# Designing a minibinder against a glyoxalase-family enzyme

The surface this binder covers is made of a helix, neighbouring loops and the adjoining strands, with charged side chains lying beside a patch of aromatic and aliphatic ones. It belongs to a catechol 2,3-dioxygenase-like lactoylglutathione lyase family enzyme from Pseudomonadota. The binder has 78 residues in three helices. All structures here are models, and every effect on binding is predicted rather than measured.

Target sequence: MIRGVHHISIHTKNLERILDFYQEAFGFMPVTEQIHWHENSFFDNVIGLSGTAGRLIMLKSHNLYLEVWEYTAPLGLQNEPLRPNDWGYTHFCVDTDNIEEDYSRLLRAGMKFNRPLPTETDGIRAIYGKDPDGNLIELQQVRMEHDFAFERLEYLALRADNE

Starting binder: MTDEEKLQRSLDISLDYFDHLLDEGYSEAEEENYGRQFFAGLMKKNLPDASDEEIAEIFDELWAEWLEAAAERRRRRQ

Predicted structure:
Amino acid sequence: MIRGVHHISIHTKNLERILDFYQEAFGFMPVTEQIHWHENSFFDNVIGLSGTAGRLIMLKSHNLYLEVWEYTAPLGLQNEPLRPNDWGYTHFCVDTDNIEEDYSRLLRAGMKFNRPLPTETDGIRAIYGKDPDGNLIELQQVRMEHDFAFERLEYLALRADNE
Amino acid sequence: MTDEEKLQRSLDISLDYFDHLLDEGYSEAEEENYGRQFFAGLMKKNLPDASDEEIAEIFDELWAEWLEAAAERRRRRQ
Repeated sequence: MIRGVHHISIHTKNLERILDFYQEAFGFMPVTEQIHWHENSFFDNVIGLSGTAGRLIMLKSHNLYLEVWEYTAPLGLQNEPLRPNDWGYTHFCVDTDNIEEDYSRLLRAGMKFNRPLPTETDGIRAIYGKDPDGNLIELQQVRMEHDFAFERLEYLALRADNE
Repeated sequence: MTDEEKLQRSLDISLDYFDHLLDEGYSEAEEENYGRQFFAGLMKKNLPDASDEEIAEIFDELWAEWLEAAAERRRRRQ
């Protein structure tokens, strides 16, 4: 039986920088020590590559575990940053109760937004930005009465399952 | 926090936002337009019990301070 999503993962070229960003920006705190590996058949078999090495750590903020990896061998390939319409895993969205304060605070933490102001439609205020590695992140504020509000969205999923 | 402390915080945050607009190279008209919208949004969130009329009156008083501080920040970057 699948029990749910355990975590999401990101890969970085600079672990300390990205840890500092995610702690400052979103309150992600370590829940493990940093795990270093090299010459390890378990890691190679799970990953599906030979001769892997690097370090990883698990973080948590509120309702999400984030696993961060920094490979030292083999080095990852850097493709063009994903556009909003590109296929694949694209972004996660963080919810805020004060998008102006968090916009300003996230700028100081090192986030780069694609617009000077959030856009709004039907009680949803949202904006895309990127972490220091160029990973796409959405920041949103949704009025409490909206069907997509953080507190109400579980309701929609339950109704869809029962229909 | 008192309402006056919340208003000063809103002013400070909106001027830090203005510094970001300067770094991005927007025109002066754009800087003032975005700054006005951002500051008004902060005030509305930080004064949830105030009516729209009360917010507008307080904003008009603080907007002059914002403009003066923004002009000083622009001057210091030259």

From the binder's first helix, Arg9 and Ile13 meet target Glu101, Tyr17 lies against Tyr103, and His20 against Leu107. Binder Tyr26, Tyr34, Gln37 and Phe38 gather around the target loop carrying Pro116 and Leu117. Further along the second helix, Leu42, Lys45 and Asn46 face the target's Asn98, Glu100 and Glu101. All substitutions are in the binder, and each round is made from, and compared with, the best design so far.

## Round 1: I13D, Y26W and N46T

Binder Ile13 packs against target Glu101, Tyr26 rests on Pro116, and Asn46 hydrogen-bonds to Asn98 and Glu101. With all three replaced, computed binding goes down sharply, and the starting design stays.

The variant cannot be placed reliably on the target. An aspartate beside Glu101 would invite repulsion, and threonine may be too short to replace the asparagine's bonds, but the individual effects cannot be separated.

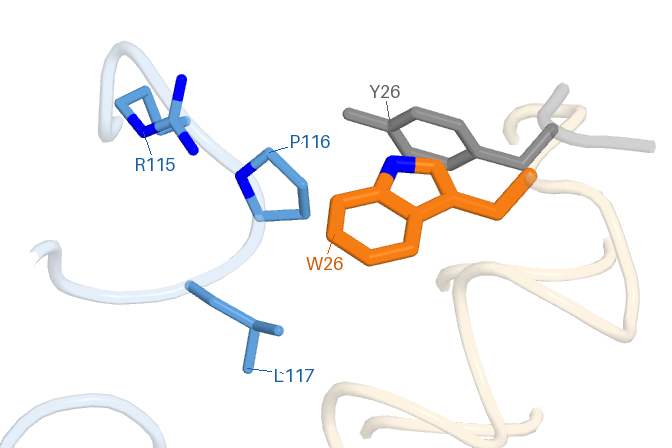
Y26W, overlaid on the earlier pose near target Arg115, Pro116 and Leu117, with the old side chain gray, the new one orange and target residues blue. Dashes in these pictures mark polar contacts in a single prediction; the text follows the consensus of the predictions, so the two can differ.

## Round 2: N33S and L42T

Binder Asn33 has no lasting contact with the target, while Leu42 lies against Glu100 and Glu101. The pair is predicted to boost binding, and both substitutions are carried forward.

Ser33 also stays clear, and Thr42 touches only Glu100. Binder Arg9 now packs on Glu101 and Ile13 on Glu100, although Asn46 loses its bond to Asn98. The smaller threonine may let the first helix settle closer, but neither substitution is tested alone.

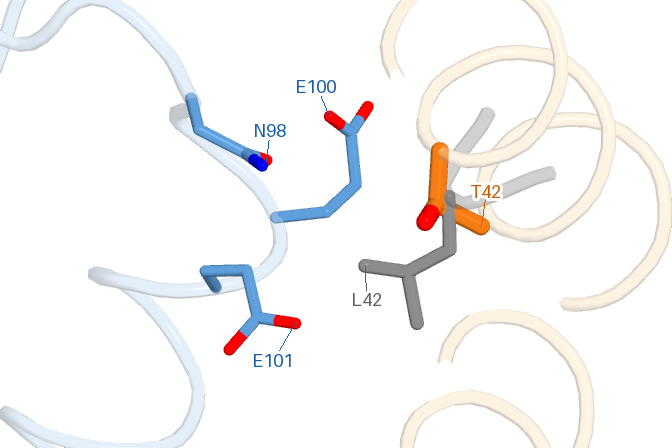
L42T beside target Asn98, Glu100 and Glu101.

## Round 3: E28I and R73A

Neither Glu28, in the binder's second helix, nor Arg73, in its third, engages the target. Computed binding holds about level, and the substitutions are not kept.

The isoleucine and alanine make no steady contact either, which probably explains why these charges can go with so little effect.

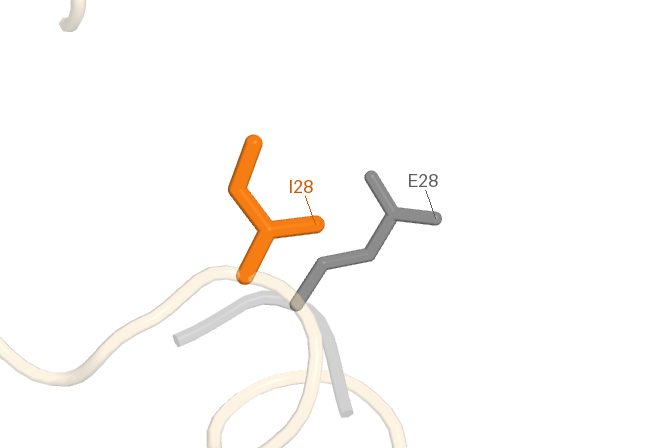
E28I, with no target residue close enough to draw.

## Round 4: E72P

Binder Glu72 lies late in the third helix, out of contact with the target. Proline here leaves predicted binding essentially unchanged and is not adopted.

Pro72 is likewise off the interface. Proline tends to break helices, but a disturbance this near the chain's end may never reach the binding face.

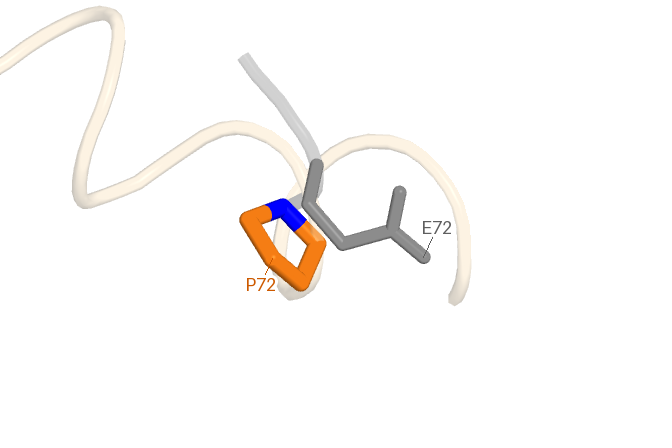
E72P, with no target residue within drawing range.

## Round 5: R9K, Y34K and Q37N

Binder Arg9 forms a salt bridge with target Glu101, though it also lies near the positive Arg108. Tyr34 covers Pro116 and Leu117, and Gln37 leans on Leu117. These substitutions are predicted to diminish binding greatly and are dropped.

The binder adopts a different pose. Lys9 has no steady partner, Lys34 touches target Glu151 and pairs with Glu154, and Asn37 grazes Met144 and Glu151. Losing the aromatic cover over the loop may help dislodge the binder, and the new salt bridge does not appear to compensate.

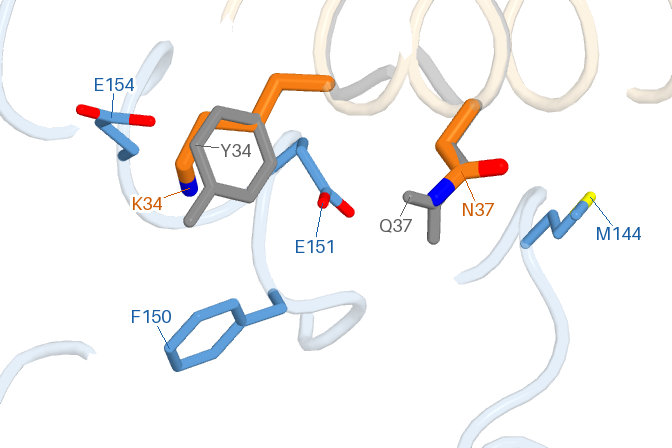
Y34K and Q37N near target Met144, Phe150, Glu151 and Glu154, with the old binder overlaid on the new pose.

## Round 6: I13V, L21N and N46D

Binder Ile13 packs against target Glu100 and Glu101, while Leu21 only brushes Pro116 and Asn46 only brushes Asn98. Computed binding goes down, so the best design so far stands.

Val13 keeps Glu101 and makes a backbone hydrogen bond to Ser104. Asn21 packs on Tyr103 and Leu107 and bonds to the Pro116 backbone, while Asp46 still just reaches Asn98. Binder Asp16 and His20 move against target Arg108, but Arg9 loses its salt bridge and packing with Glu101. That loss, or the added negative charge near an acidic surface, may outweigh the new contacts.

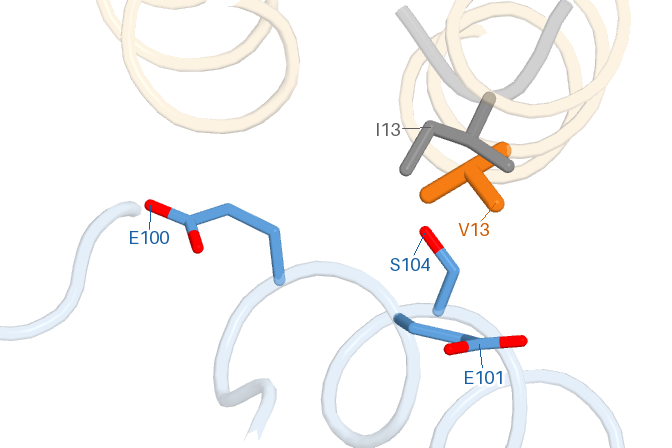
I13V beside target Glu100, Glu101 and Ser104.

## Round 7: I13H, Y17F and K45Y

Binder Ile13 rests on target Glu100 and Glu101. Tyr17 packs on Tyr103 and Pro116 and hydrogen-bonds to the proline's backbone, while Lys45 bonds to the Asp97 backbone and touches Asn98. A large fall in computed binding follows, and the set is discarded.

His13 scarcely reaches the glutamates, Tyr45 lies on Asn98 and Glu101, and Arg9 loses its packing on Glu101. Phe17 keeps its neighbours and adds Leu117, but lacks the hydroxyl for the backbone bond. The lost hydrogen bonds and looser packing may all contribute.

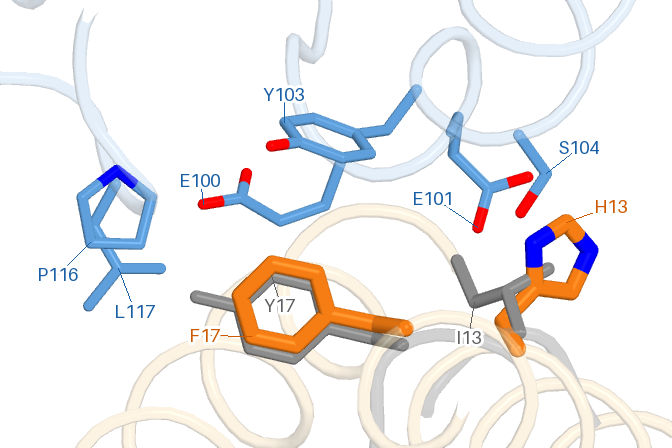
Y17F and I13H among target Glu100, Glu101, Tyr103, Ser104, Pro116 and Leu117.

## Round 8: R9H and G41N

Binder Arg9 pairs with target Glu101, and Gly41 makes only glancing contact with Glu100 and Arg125. The substitutions make little difference to predicted binding and are not retained.

His9 packs on and hydrogen-bonds to Glu101, Asn41 does the same with Glu100, and binder Asn46 regains its bond to Asn98. In exchange, the salt bridge goes, and Ile13 and Thr42 lose their packing on Glu100. Gains and losses seem to cancel.

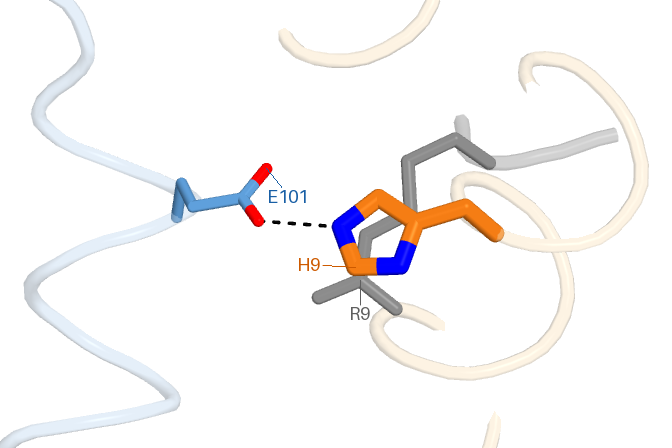
R9H beside target Glu101.

## Round 9: G41K, T42L and K45A

Binder Gly41 hardly meets target Glu100 and Arg125, Thr42 packs on Glu100, and Lys45 contacts Asn98 and the Asp97 backbone. Computed binding goes up, and this variant becomes the best design so far.

Lys41 lies along Glu100 and Arg125 and forms a salt bridge with Glu120, despite the arginine's like charge. The restored Leu42 spans Glu100 and Glu101, and Ala45 just brushes Asn98. Binder Asn46 again bonds to Asn98 and Glu101, while the extra packing that Arg9 and Ile13 gained in round 2 disappears. A long, positive side chain reaching Glu120 is a plausible source of the gain, though the credit belongs to the set.

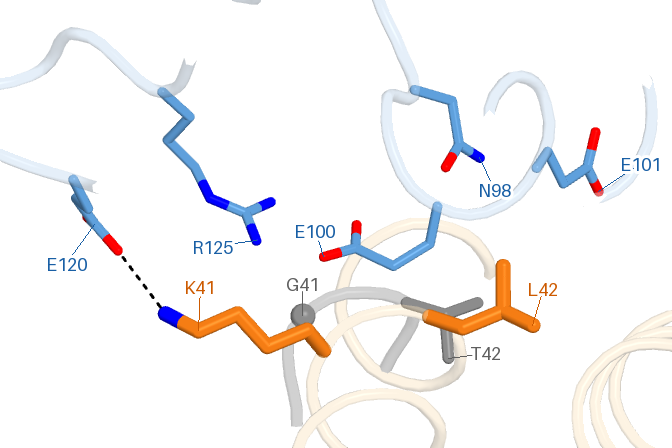
G41K and T42L with target Asn98, Glu100, Glu101, Glu120 and Arg125.

## Round 10: I13T and Y17K

Binder Ile13 sits against target Glu101, and Tyr17 packs on Tyr103 while bonding to the Pro116 backbone. Replacing both is predicted to diminish binding severely, and neither change is kept.

No dependable pose emerges. Threonine offers less nonpolar surface than isoleucine, and lysine has no ring to lay against Tyr103, so the first helix probably loses much of its footing.

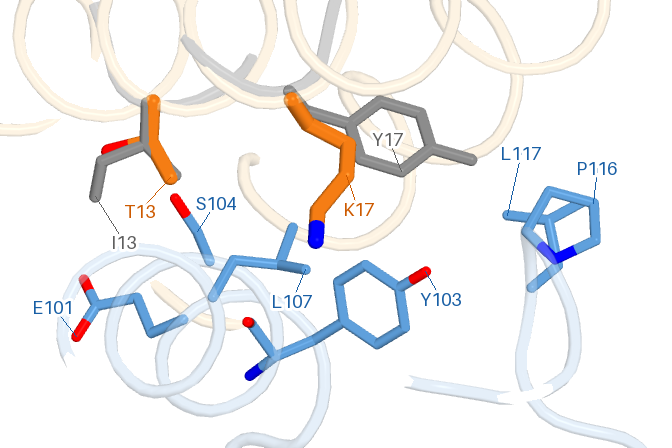
Y17K and I13T, overlaid on the earlier pose near target Glu101, Tyr103, Ser104, Leu107, Pro116 and Leu117.

## Round 11: D16G, E65A and R75A

Binder Asp16 forms a salt bridge with target Arg108, whereas Glu65 and Arg75, in the third helix, have no steady partner on the target. Computed binding stays much the same, and the best design so far is unchanged.

None of the new residues holds a contact. The salt bridge appears dispensable, at least in this combination.

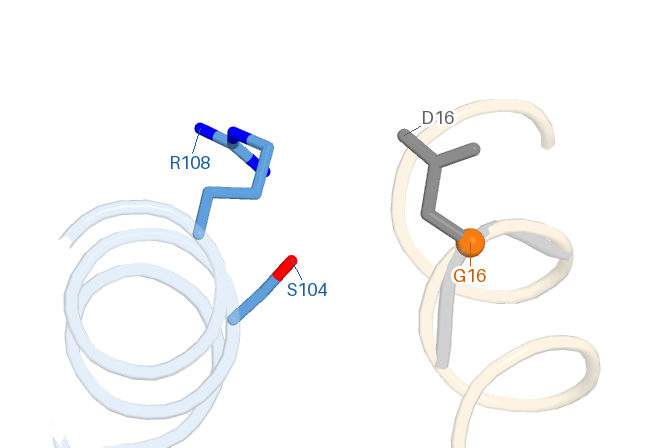
D16G near target Ser104 and Arg108.

## Round 12: W63F

Binder Trp63, in the third helix, makes no lasting target contact. The prediction for binding barely moves, and the tryptophan stays.

Phe63 is also clear of the target, and the smaller ring presumably serves the binder's fold about as well.

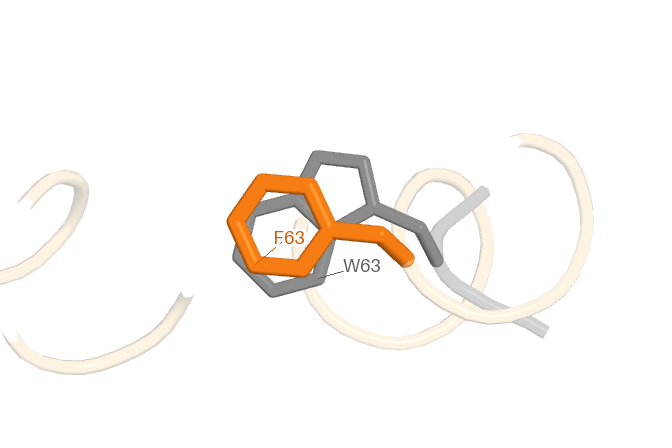
W63F, with no target residue near enough to show.

## Round 13: A45W

Binder Ala45 lightly touches target Asn98. With tryptophan in its place, computed binding goes down steeply, so the alanine remains.

Trp45 packs on Asp97 and Asn98 and hydrogen-bonds to the Asp97 backbone. These added contacts do not explain the loss, which here belongs to a single substitution. A bulky, rigid ring may fit this polar edge less readily than alanine or a flexible lysine, a reading consistent with the Tyr45 variant of round 7.

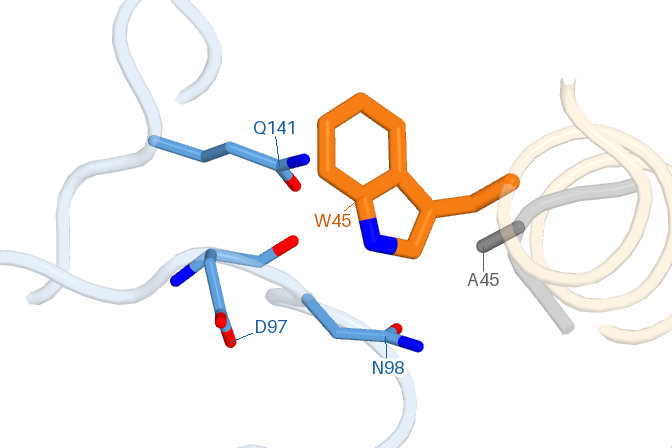
A45W beside target Asp97, Asn98 and Gln141.

## Round 14: I13W, Y34S and F38Y

Binder Ile13 touches target Glu101, Tyr34 covers Pro116 and Leu117, and Phe38 nestles among Glu100, Tyr103 and Leu117. Predicted binding drops far below that of the best design so far, and the variant is set aside.

Its position on the target is uncertain. Serine would uncover the loop, while tryptophan and the added hydroxyl of tyrosine could crowd closely packed sites.

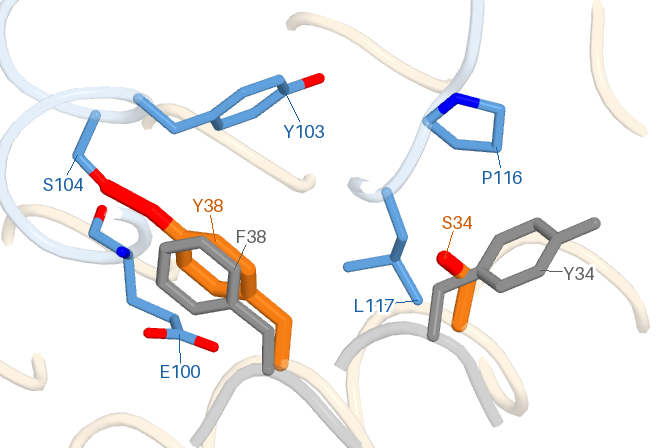
F38Y and Y34S with target Glu100, Tyr103, Ser104, Pro116 and Leu117.

## Round 15: I13L, Y34P and N46L

Binder Ile13 packs on target Glu101, Tyr34 on Pro116 and Leu117, and Asn46 bonds to Asn98 and Glu101. Together these substitutions are expected to diminish binding heavily, and none is carried forward.

The model finds no trustworthy placement. Proline removes the ring and may kink the second helix, and Leu46 cannot form side-chain hydrogen bonds. The milder I13L cannot be judged in such company.

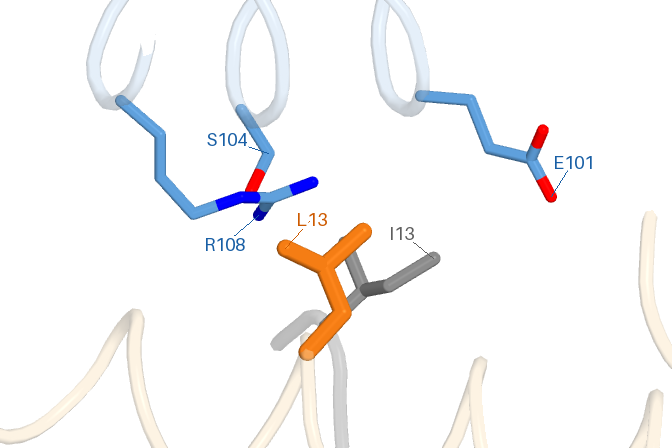
I13L, overlaid on the earlier pose near target Glu101, Ser104 and Arg108.

## Round 16: K41D, L42Y and N46R

Binder Lys41 pairs with target Glu120, Leu42 packs on Glu100 and Glu101, and Asn46 bonds to Asn98 and Glu101. Computed binding goes down by a wide margin, and the earlier residues stay.

Asp41 forms a salt bridge with Arg125 but lies near the negative Glu100 and gives up Glu120. Tyr42 keeps the packing and adds a bond to Glu101, Arg46 merely rests on Asn98, and binder Phe38 loses contact with Tyr103. Repulsion and disturbed aromatic packing are both plausible causes.

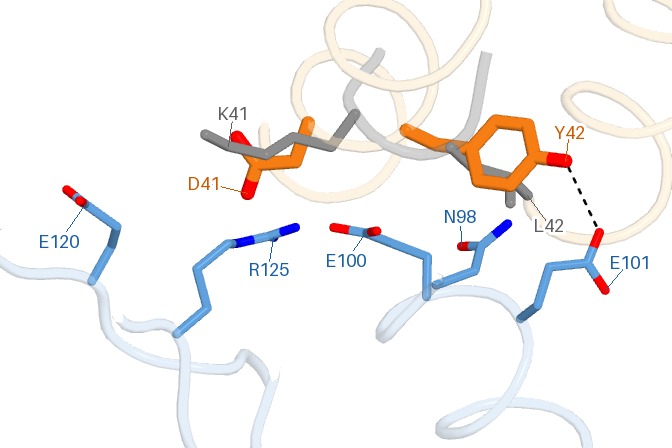
K41D and L42Y with target Asn98, Glu100, Glu101, Glu120 and Arg125.

## Round 17: D16G

Binder Asp16, the salt-bridge partner of target Arg108, is now replaced alone. The substitution is predicted to boost binding and is kept.

Gly16 has no steady contact, but binder Arg9 gains packing on Glu101. Removing the side chain may let the first helix seat a little better. Round 11 included the same substitution without a gain, so the benefit may depend on context, and the contacts do not explain the difference.

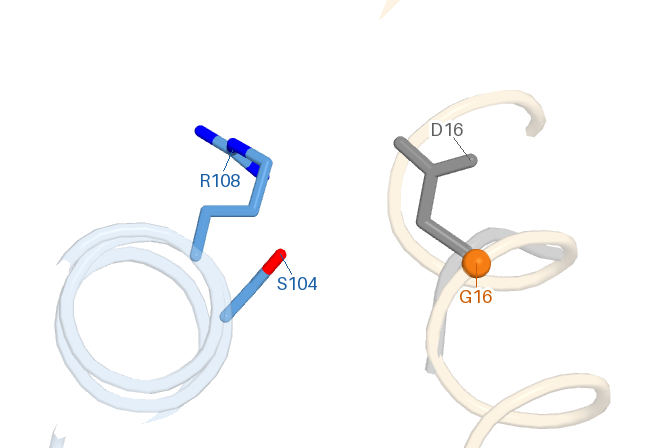
D16G on its own, near target Ser104 and Arg108.

## The resulting design

The best design overall comes from round 17 and differs from the start by D16G, N33S, G41K and K45A. Its computed binding is far stronger than the starting design's, and its interface is modelled with confidence.

Final binder: MTDEEKLQRSLDISLGYFDHLLDEGYSEAEEESYGRQFFAKLMKANLPDASDEEIAEIFDELWAEWLEAAAERRRRRQ

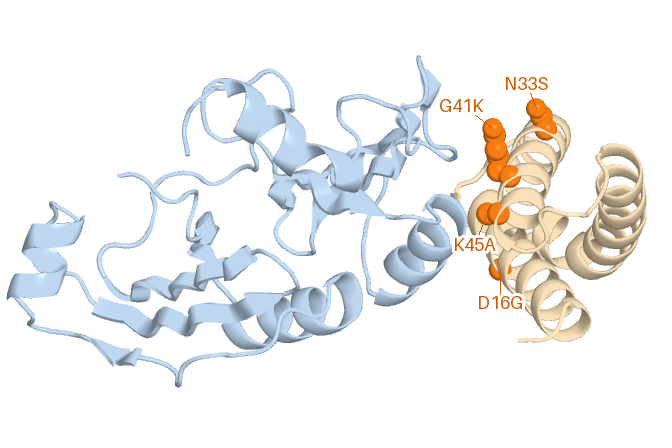
The whole final complex, with the target pale blue, the binder pale orange and side chains that differ from the start as orange spheres.

## What this target wants from a binder

The predictions favor aromatic cover for the target's Tyr103, Pro116 and Leu117. Binder Tyr17, Tyr26, Tyr34 and Phe38 provide it, with Tyr17 also bonding to the loop's backbone, Gln37 flanking Leu117, and His20 resting on Leu107. Every variant that alters one of these four aromatics fares much worse in the models, although always alongside other substitutions.

Around the target's glutamates, the predictions favor positive or hydrogen-bonding partners supported by modest aliphatic packing. Binder Arg9 pairs with Glu101, though histidine is tolerated in one combination. Lys41 reaches Glu120, and Asn46 bonds to Asn98 and Glu101. Isoleucine suits position 13, and leucine or threonine suits position 42. Small residues serve at 16 and 45, while the tested positions in the third helix matter little.

The models argue against a bulky ring at binder position 45 and, less directly, against acidic residues at 13, 41 or 46, or stripping the rings that cover the target's loop. An added contact is not in itself a predicted gain, and the favored changes are those that leave this central packing intact.